# A nanobody against 2-amino-thiazoline-4-carboxylic acid hydrolase

How do you cover a protein surface where greasy side chains lie right beside charged ones? Burying hydrocarbon pays, but burying a charge costs it its water. That was the problem posed by this largely helical site on 2-amino-thiazoline-4-carboxylic acid hydrolase from Pseudomonadota. The structures and binding effects you will meet are computed predictions, not measurements, and may be mistaken.

Here is the target: MVKRLGEDEAQSILDAAIRQAAIAEGANLASQAPNGETSMKSFIDHFELWTRGGALEVEVHQATDERFEFDVTRCRYSETYQEMGLGHIGQLLSCNRDECFCEGYDPKIKLERKQTIMAGDARCTFRYRYETENN

And here is the starting nanobody: EVQLVESGGGLVQAGGSLRLSCAASGSISAGSDMGWYRQAPGKQRVVVASIFGIGIALYSNSVKGRFTISRDNAKNTVYLQMNSLKPEDTAVYYCWLEGFPFLEYWGQGTQVTVSS

Predicted complex (target, then binder):
């Protein structure tokens, strides 16, 4: 028996589905890594593919084995969601995928992103760290 | 590498229908989003509809209720059923695919012309 859900419950179900799909996509990309091994370096090597299409304009600040940091200064995905009248849920539909993708690719890679263009900030601030065992 | 080929455009009278198809070839993730954009003469290219890899469809306000996007993952094909067409729908329609995570691919476009 399928129950009808309210709009808030429907958004929660959609968020979970989008997050699960992003984790799976990250894991799929990881499965293509040489020898099945992922690292910050292998993650960064995909970066040129991420920007090739011109959907994002970026400023790279740091790209090492332990940190990958860049800003997105223009995001066409944010522009698209605004054009559809969906800017108010664009974080759920698009931006929330980024940390889930990272989790699926290599769970030691952690994303901190305090600003997003979708939320009205001037830029998206991507700060990836490779988490080593704590000492 | 992904290639997108649109078909199904043409000339139709207002109130009529057309069905666009876009076949994708190459290495395509099942989780890739696909969609349709259009560009009217002298205007910027704008989104018409998109469909997530999980099958959820989104529409611009100007086409809601008239257009339906769908996909056939076995054929790597996305469709746009356009009903109740208006002269303002006249544009070149472009197929779009996100080559996950952020790489985009575009088709060459197919002309749709709606006469009064």
């Amino acid at each position: 028996m399928v129950k009808r859900l309210g709009e808030d419950e429907a958004q929660s179900i959609l968020d979970a589905a989008i997050r699960q799909a992003a984790i799976a996509e990250g894991a799929n990309l990881a499965s293509q890594a040489p020898n099945g091994e992922t690292s910050m370096k292998s993650f960064i090597d995909h970066f040129e593919l991420w920007t090739r299409g011109g959907a994002l304009e970026v400023e790279v600040h740091q790209a090492t084995d332990e940190r990958f940091e860049f800003d997105v200064t223009r995001c066409r995905y944010s522009e698209t969601y605004q054009e559809m009248g969906l800017g108010h849920i664009g974080q759920l539909l698009s931006c929330n995928r980024d940390e889930c993708f990272c989790e699926g690719y290599d769970p030691k890679i952690k994303l901190e992103r305090k600003q997003t263009i979708m939320a009205g900030d001037a830029r998206c601030t991507f700060r990836y760290r490779y988490e080593t065992e704590n000492n | 590498e992904v290639q997108l080929v649109e078909s199904g455009g043409g000339l139709v009278q207002a109130g009529g229908s057309l069905r666009l198809s876009c076949a994708a070839s190459g290495s395509i993730s099942a989780g890739s989003d696909m969609g349709w954009y259009r560009q009217a003469p002298g205007k910027q290219r704008v989104v018409v509809a998109s469909i997530f890899g999980i099958g959820i469809a989104l529409y611009s306000n100007s086409v809601k209720g008239r257009f339906t996007i769908s996909r056939d993952n076995a054929k790597n094909t996305v469709y746009l059923q356009m009903n109740s067409l208006k002269p303002e729908d006249t544009a070149v329609y472009y197929c779009w695919l996100e080559g996950f995570p952020f790489l985009e691919y575009w088709g060459q476009g197919t002309q749709v012309t709606v006469s009064s």

Numbering runs sequentially along each chain, with no antibody scheme. At the outset, the binder's CDR2 lay on hydrophobic target residues, while CDR3 reached toward the target's W50, Y77 and F101. Each trial altered the best design so far, which I'll call the template.

## CDR2 and the tip of CDR3

Trial 1 was F52Y, in CDR2, where the binder's phenylalanine rested against the target's I18 and L93. In silico, affinity declined relative to the template. No reliable pose emerged, so I can only infer that the added hydroxyl was unwelcome among those aliphatic side chains.

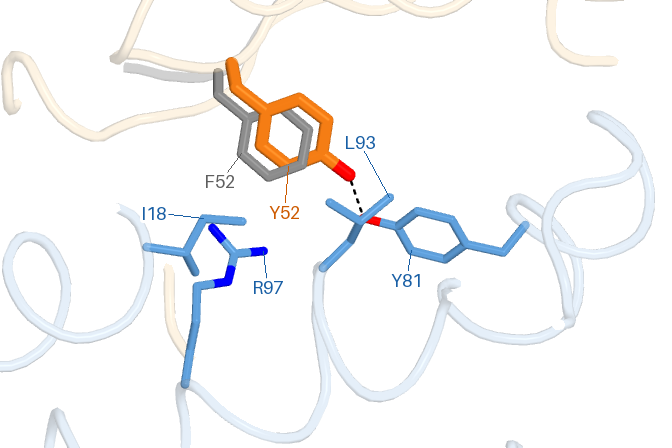
F52Y near target I18, Y81, L93 and R97, with the old side chain in gray, the new one in orange and the target's residues in blue. Here and below, any dashes link polar atoms that lie close in one sampled model; the text follows the consensus of the predictions, so the two can differ.

Trial 2 was S29D+P101Y. The binder's S29, in CDR1, only grazed target E25, while its P101, in CDR3, sat against target W50 and F101. The pair seemed to leave predicted affinity about intact, so the template stayed. The aspartate remained peripheral. The tyrosine kept both aromatic partners and added hydrogen bonds to target W50 and D98. There was apparently room for a larger ring, though the extra contacts brought no net gain in this pairing.

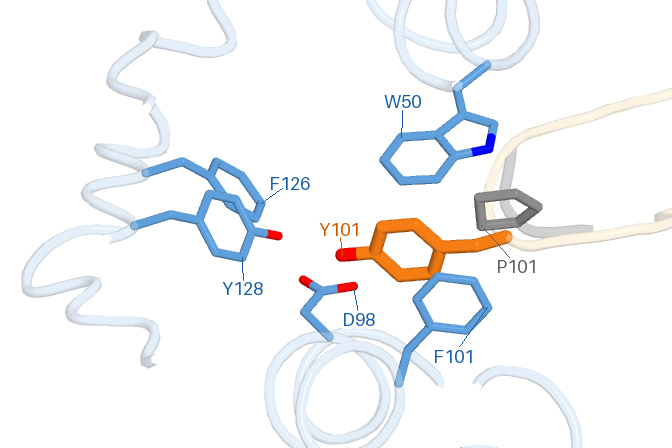
P101Y with target W50, D98, F101, F126 and Y128.

Trial 3, P101N, replaced that same proline between target W50 and F101. The modeling suggested looser binding than the template's, and gave no trustworthy pose. A small polar amide probably offered those aromatics less than a proline or tyrosine ring did.

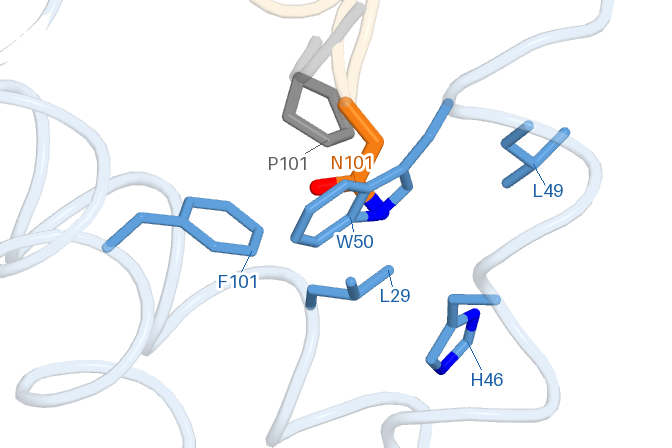
P101N with target L29, H46, L49, W50 and F101.

## Around the target's W50, Y77 and D98

Trial 4 was L58M+F102R. In CDR2, the binder's L58 touched target M84 and L86. In CDR3, its F102 lay against target W50, L56 and D98, with a backbone hydrogen bond to Y77. Carrying both substitutions, the nanobody was predicted to be a stronger binder, and it became the template.

The methionine extended its reach to target Y81. The arginine kept the packing on target W50 and L56 and the backbone bond, while adding a salt bridge to D98 and hydrogen bonds to S94. Think of arginine as a greasy stem with a charged tip, plausibly suited to a pocket containing a carboxylate. This trial alone could not divide the credit.

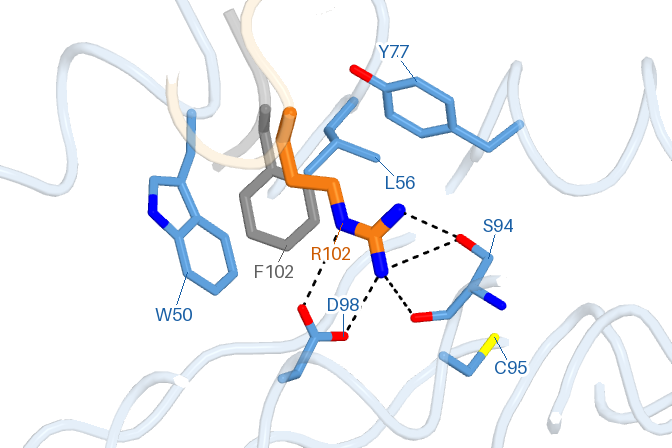
F102R with target W50, L56, Y77, S94, C95 and D98.

Trial 5 was F100W+E104F, both in CDR3. The binder's F100 now touched target L49, and its E104 contacted target A55 and Y77 and formed a salt bridge with R76. The calculation placed this variant below the template. The pose shifted, with the tryptophan against target A21, A22, E25 and R97, and the phenylalanine against Y77 and T80. The salt bridge was gone, and binder R102 lay near the like charge of target R113. Perhaps two bulkier side chains could not fit without displacing the loop.

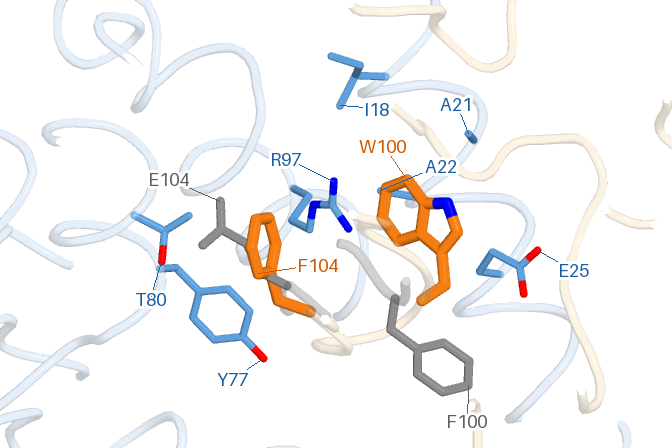
F100W+E104F with target I18, A21, A22, E25, Y77, T80 and R97, the old binder laid onto the new pose.

Trial 6, F100W+R102F, changed the binder's contact with target L49 and the arginine bonded to target S94 and D98. Under these substitutions, the interface was expected to weaken. There was no dependable structure to inspect. Phenylalanine could not have made the arginine's salt bridge, but the tryptophan may also have contributed.

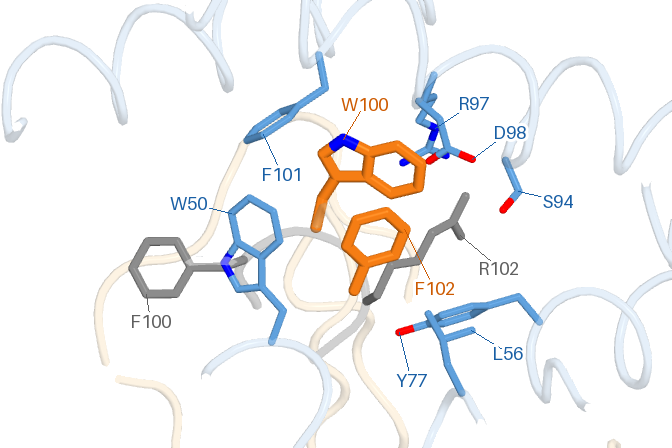
F100W+R102F with target W50, L56, Y77, S94, R97, D98 and F101.

Trial 7 was R102M alone, at the arginine that lay along target W50 and L56 and paired with D98. In silico, affinity fell far below the template's, and the pose was uncertain. Methionine is long and flexible too, so this suggested that the charged, hydrogen-bonding tip mattered.

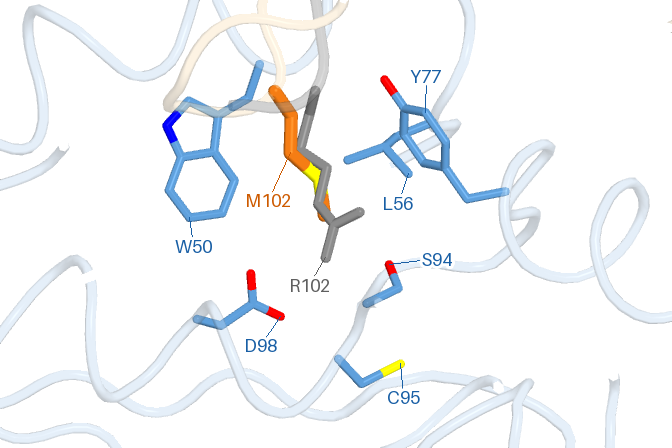
R102M with target W50, L56, Y77, S94, C95 and D98.

Trial 8 was A30R+R102I. The binder's A30, in CDR1, just brushed target E25, while R102 held its network around target S94 and D98. The pair seemed to diminish predicted affinity sharply. Without a credible pose, I cannot judge A30R separately, but a short, branched hydrocarbon at 102 would again have left target D98 without its partner.

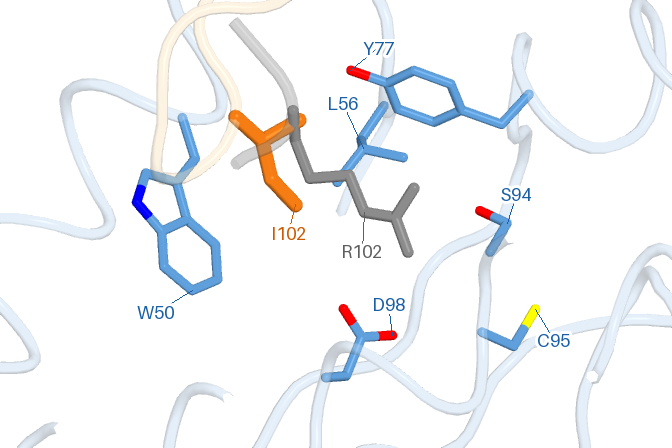
R102I with target W50, L56, Y77, S94, C95 and D98.

## The flanks of CDR3, and CDR1

Trial 9 was P101S+E104Q. The binder's proline touched target F101, and its glutamate met target A55, Y77 and R76. The modeling suggested much looser binding than the template's and could not settle on a pose. Serine may have failed as asparagine did, by giving up a ring. Glutamine removed a charge, but its share of the loss was unknown.

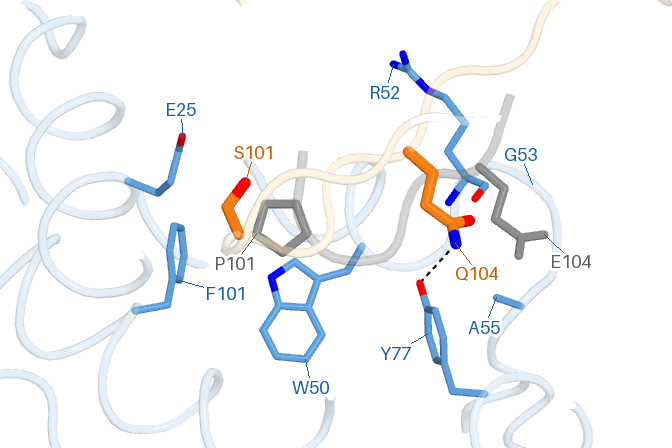
P101S+E104Q with target E25, W50, R52, G53, A55, Y77 and F101.

Trial 10 was D33E+F100Y. The binder's D33, in CDR1, formed a salt bridge with target R97, and its F100 leaned on target L49. Carrying this pair, the nanobody was predicted to be a far stronger binder, and it took over as the template.

The longer glutamate traded the salt bridge for a hydrogen bond to target Y81. The tyrosine lay against target E25 and N28, hydrogen bonding to the latter, and binder P101 gained contacts with target E25 and R97. A hydroxyl-bearing ring may have suited this polar rim, although neither substitution was tested alone.

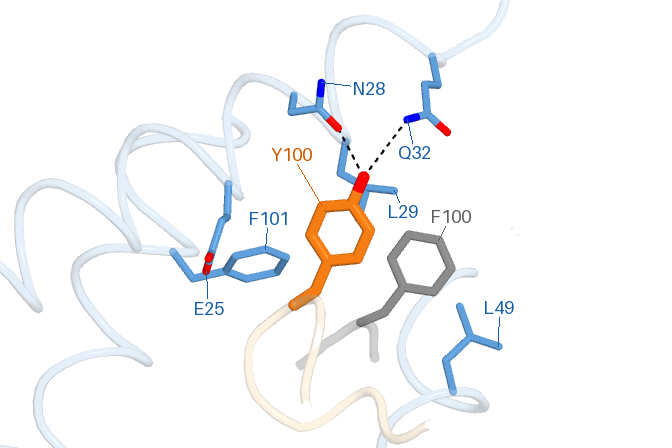
F100Y with target E25, N28, L29, Q32, L49 and F101.

Trial 11 was E104M. The binder's glutamate had a salt bridge to target R76, and both touched and hydrogen bonded to Y77. The calculation placed the variant far above the template, so it was carried forward.

The methionine nestled against target G53, A55, R76 and Y77, and its backbone hydrogen bonded to that of target R52. The binder's E1 also gained a salt bridge to that arginine. An exposed salt bridge can be worth little because water competes for both partners, and close packing probably outweighed it here. Phenylalanine and glutamine may have been too rigid and too polar, respectively, but both had come with other changes.

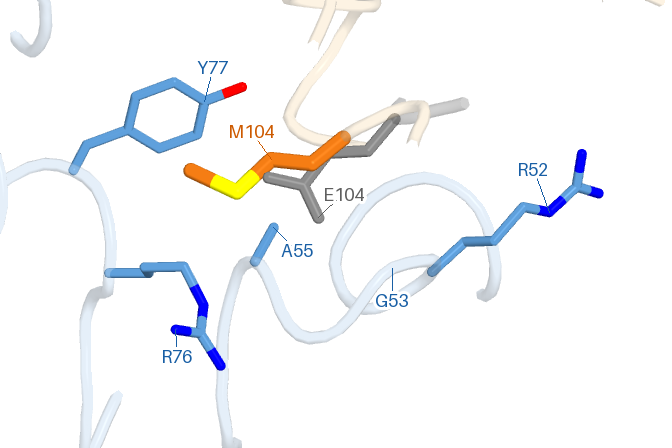
E104M with target R52, G53, A55, R76 and Y77.

## Position 102 and its surroundings

Trial 12 was E98P+R102Y. The binder's E98, in CDR3, touched target Y77 and paired with R97. Its R102 still engaged target W50, L56, Y77, S94 and D98, and now shared a backbone hydrogen bond with L49, though it sat near R113. Under these substitutions, the interface was expected to become weaker than the template's.

The proline kept only the contact with target Y77. The tyrosine packed in the pocket and hydrogen bonded to target D98, but lost the bonds to L49, Y77 and S94. Both positions gave up salt bridges, as did binder E1, which plausibly accounted for the decline.

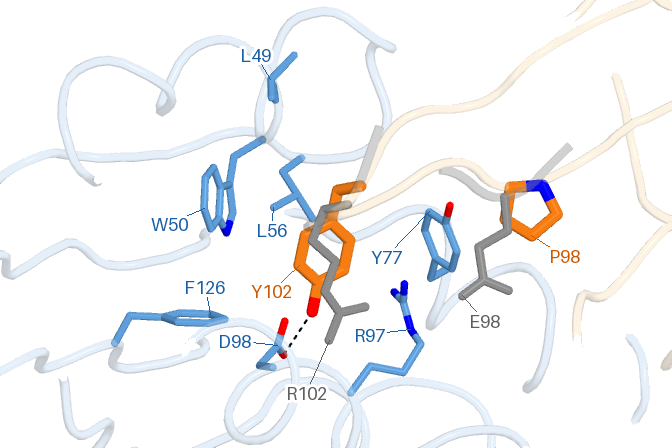
E98P+R102Y with target L49, W50, L56, Y77, R97, D98 and F126.

Trial 13 was M58L+R102Y, changing the binder methionine on target M84, L86 and L93 along with the arginine paired with target D98. In silico, affinity dropped steeply relative to the template. Leucine kept all three of methionine's partners, while tyrosine again offered target D98 only a neutral hydrogen bond. Suspicion therefore fell on position 102.

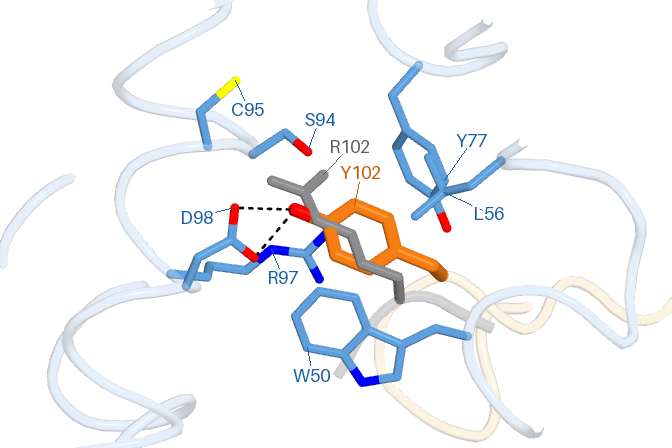
R102Y with target W50, L56, Y77, S94, C95, R97 and D98.

Trial 14 was R102Y by itself, replacing the arginine that bonded to target S94 and D98. It seemed to diminish predicted affinity greatly. The ring still packed on target W50, L56 and Y77, so filling the pocket was apparently no substitute for the charge and hydrogen bonds. Why the loss had been milder alongside E98P, the contacts did not explain.

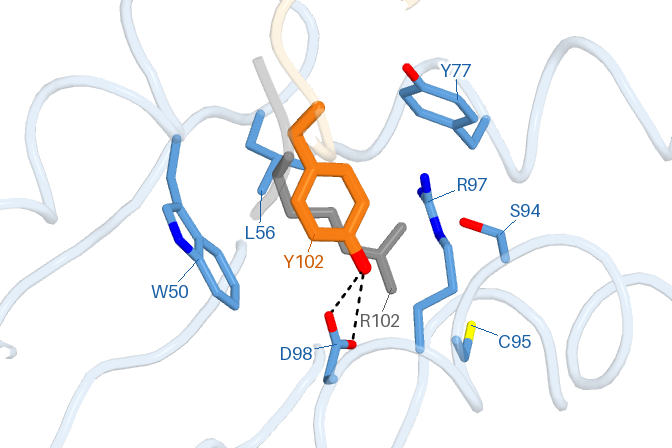
R102Y alone, with target W50, L56, Y77, S94, C95, R97 and D98.

Trial 15 was I54V+R102Y. The binder's I54, in CDR2, lay across target I13, L14 and A17, and R102 was anchored at target D98. The modeled complex suggested far looser binding than the template's. The shorter valine reached only target I13, and the tyrosine sat as before. Since R102Y alone had produced a large loss, the valine's own cost remained unclear.

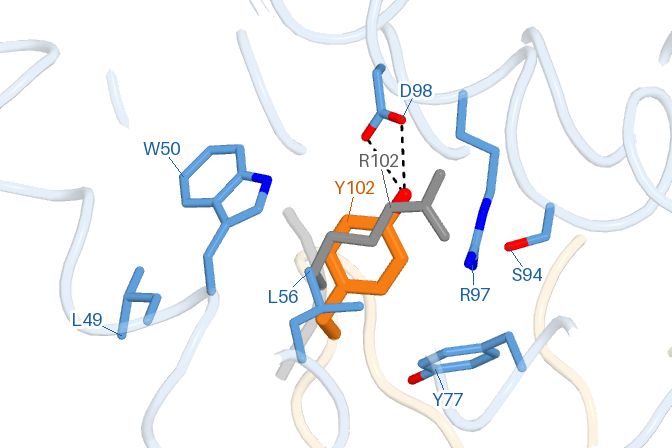
R102Y with target L49, W50, L56, Y77, S94, R97 and D98.

## What this target wants

The best design came from trial 11 and carried D33E+L58M+F100Y+F102R+E104M. It was predicted to bind far better than the start, with a confidently modeled interface.

Its sequence was: EVQLVESGGGLVQAGGSLRLSCAASGSISAGSEMGWYRQAPGKQRVVVASIFGIGIAMYSNSVKGRFTISRDNAKNTVYLQMNSLKPEDTAVYYCWLEGYPRLMYWGQGTQVTVSS

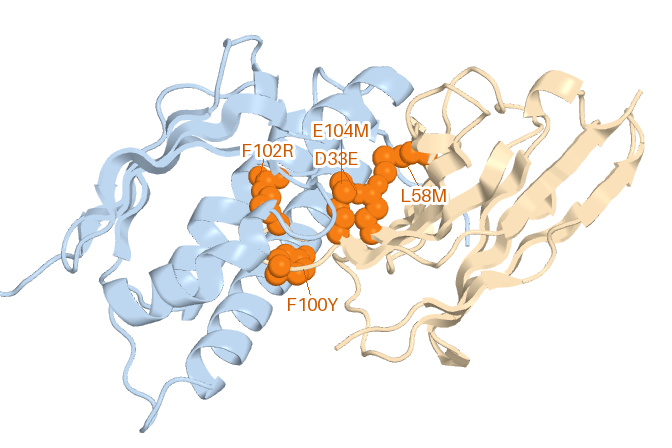
The final complex, with the target in pale blue, the binder in pale orange and the side chains that differ from the start as orange spheres.

The predictions favored two binder positions most clearly. At 102, they favored arginine, packing along target W50 and L56 while bonding to S94 and D98. At 104, they favored a flexible, hydrophobic methionine against target G53, A55, R76 and Y77, even at the price of a salt bridge.

Around those anchors, they favored a ring at binder 101 beside target W50 and F101, and hydrophobic side chains at binder 52, 54, 56 and 58 over the target patch that includes L14, I18, M84 and L93. Binder E33, against target Y81, and Y100, finally against target A21, A22, E25, R97 and F101, were supported only as a pair. Binder E98 kept its salt bridge to target R97, though its value was never isolated.

The predictions argued against a neutral residue at binder 102, a hydroxyl at 52 and a small polar residue at 101. Tryptophan at 100 was also doubtful, though it was only tried in combination.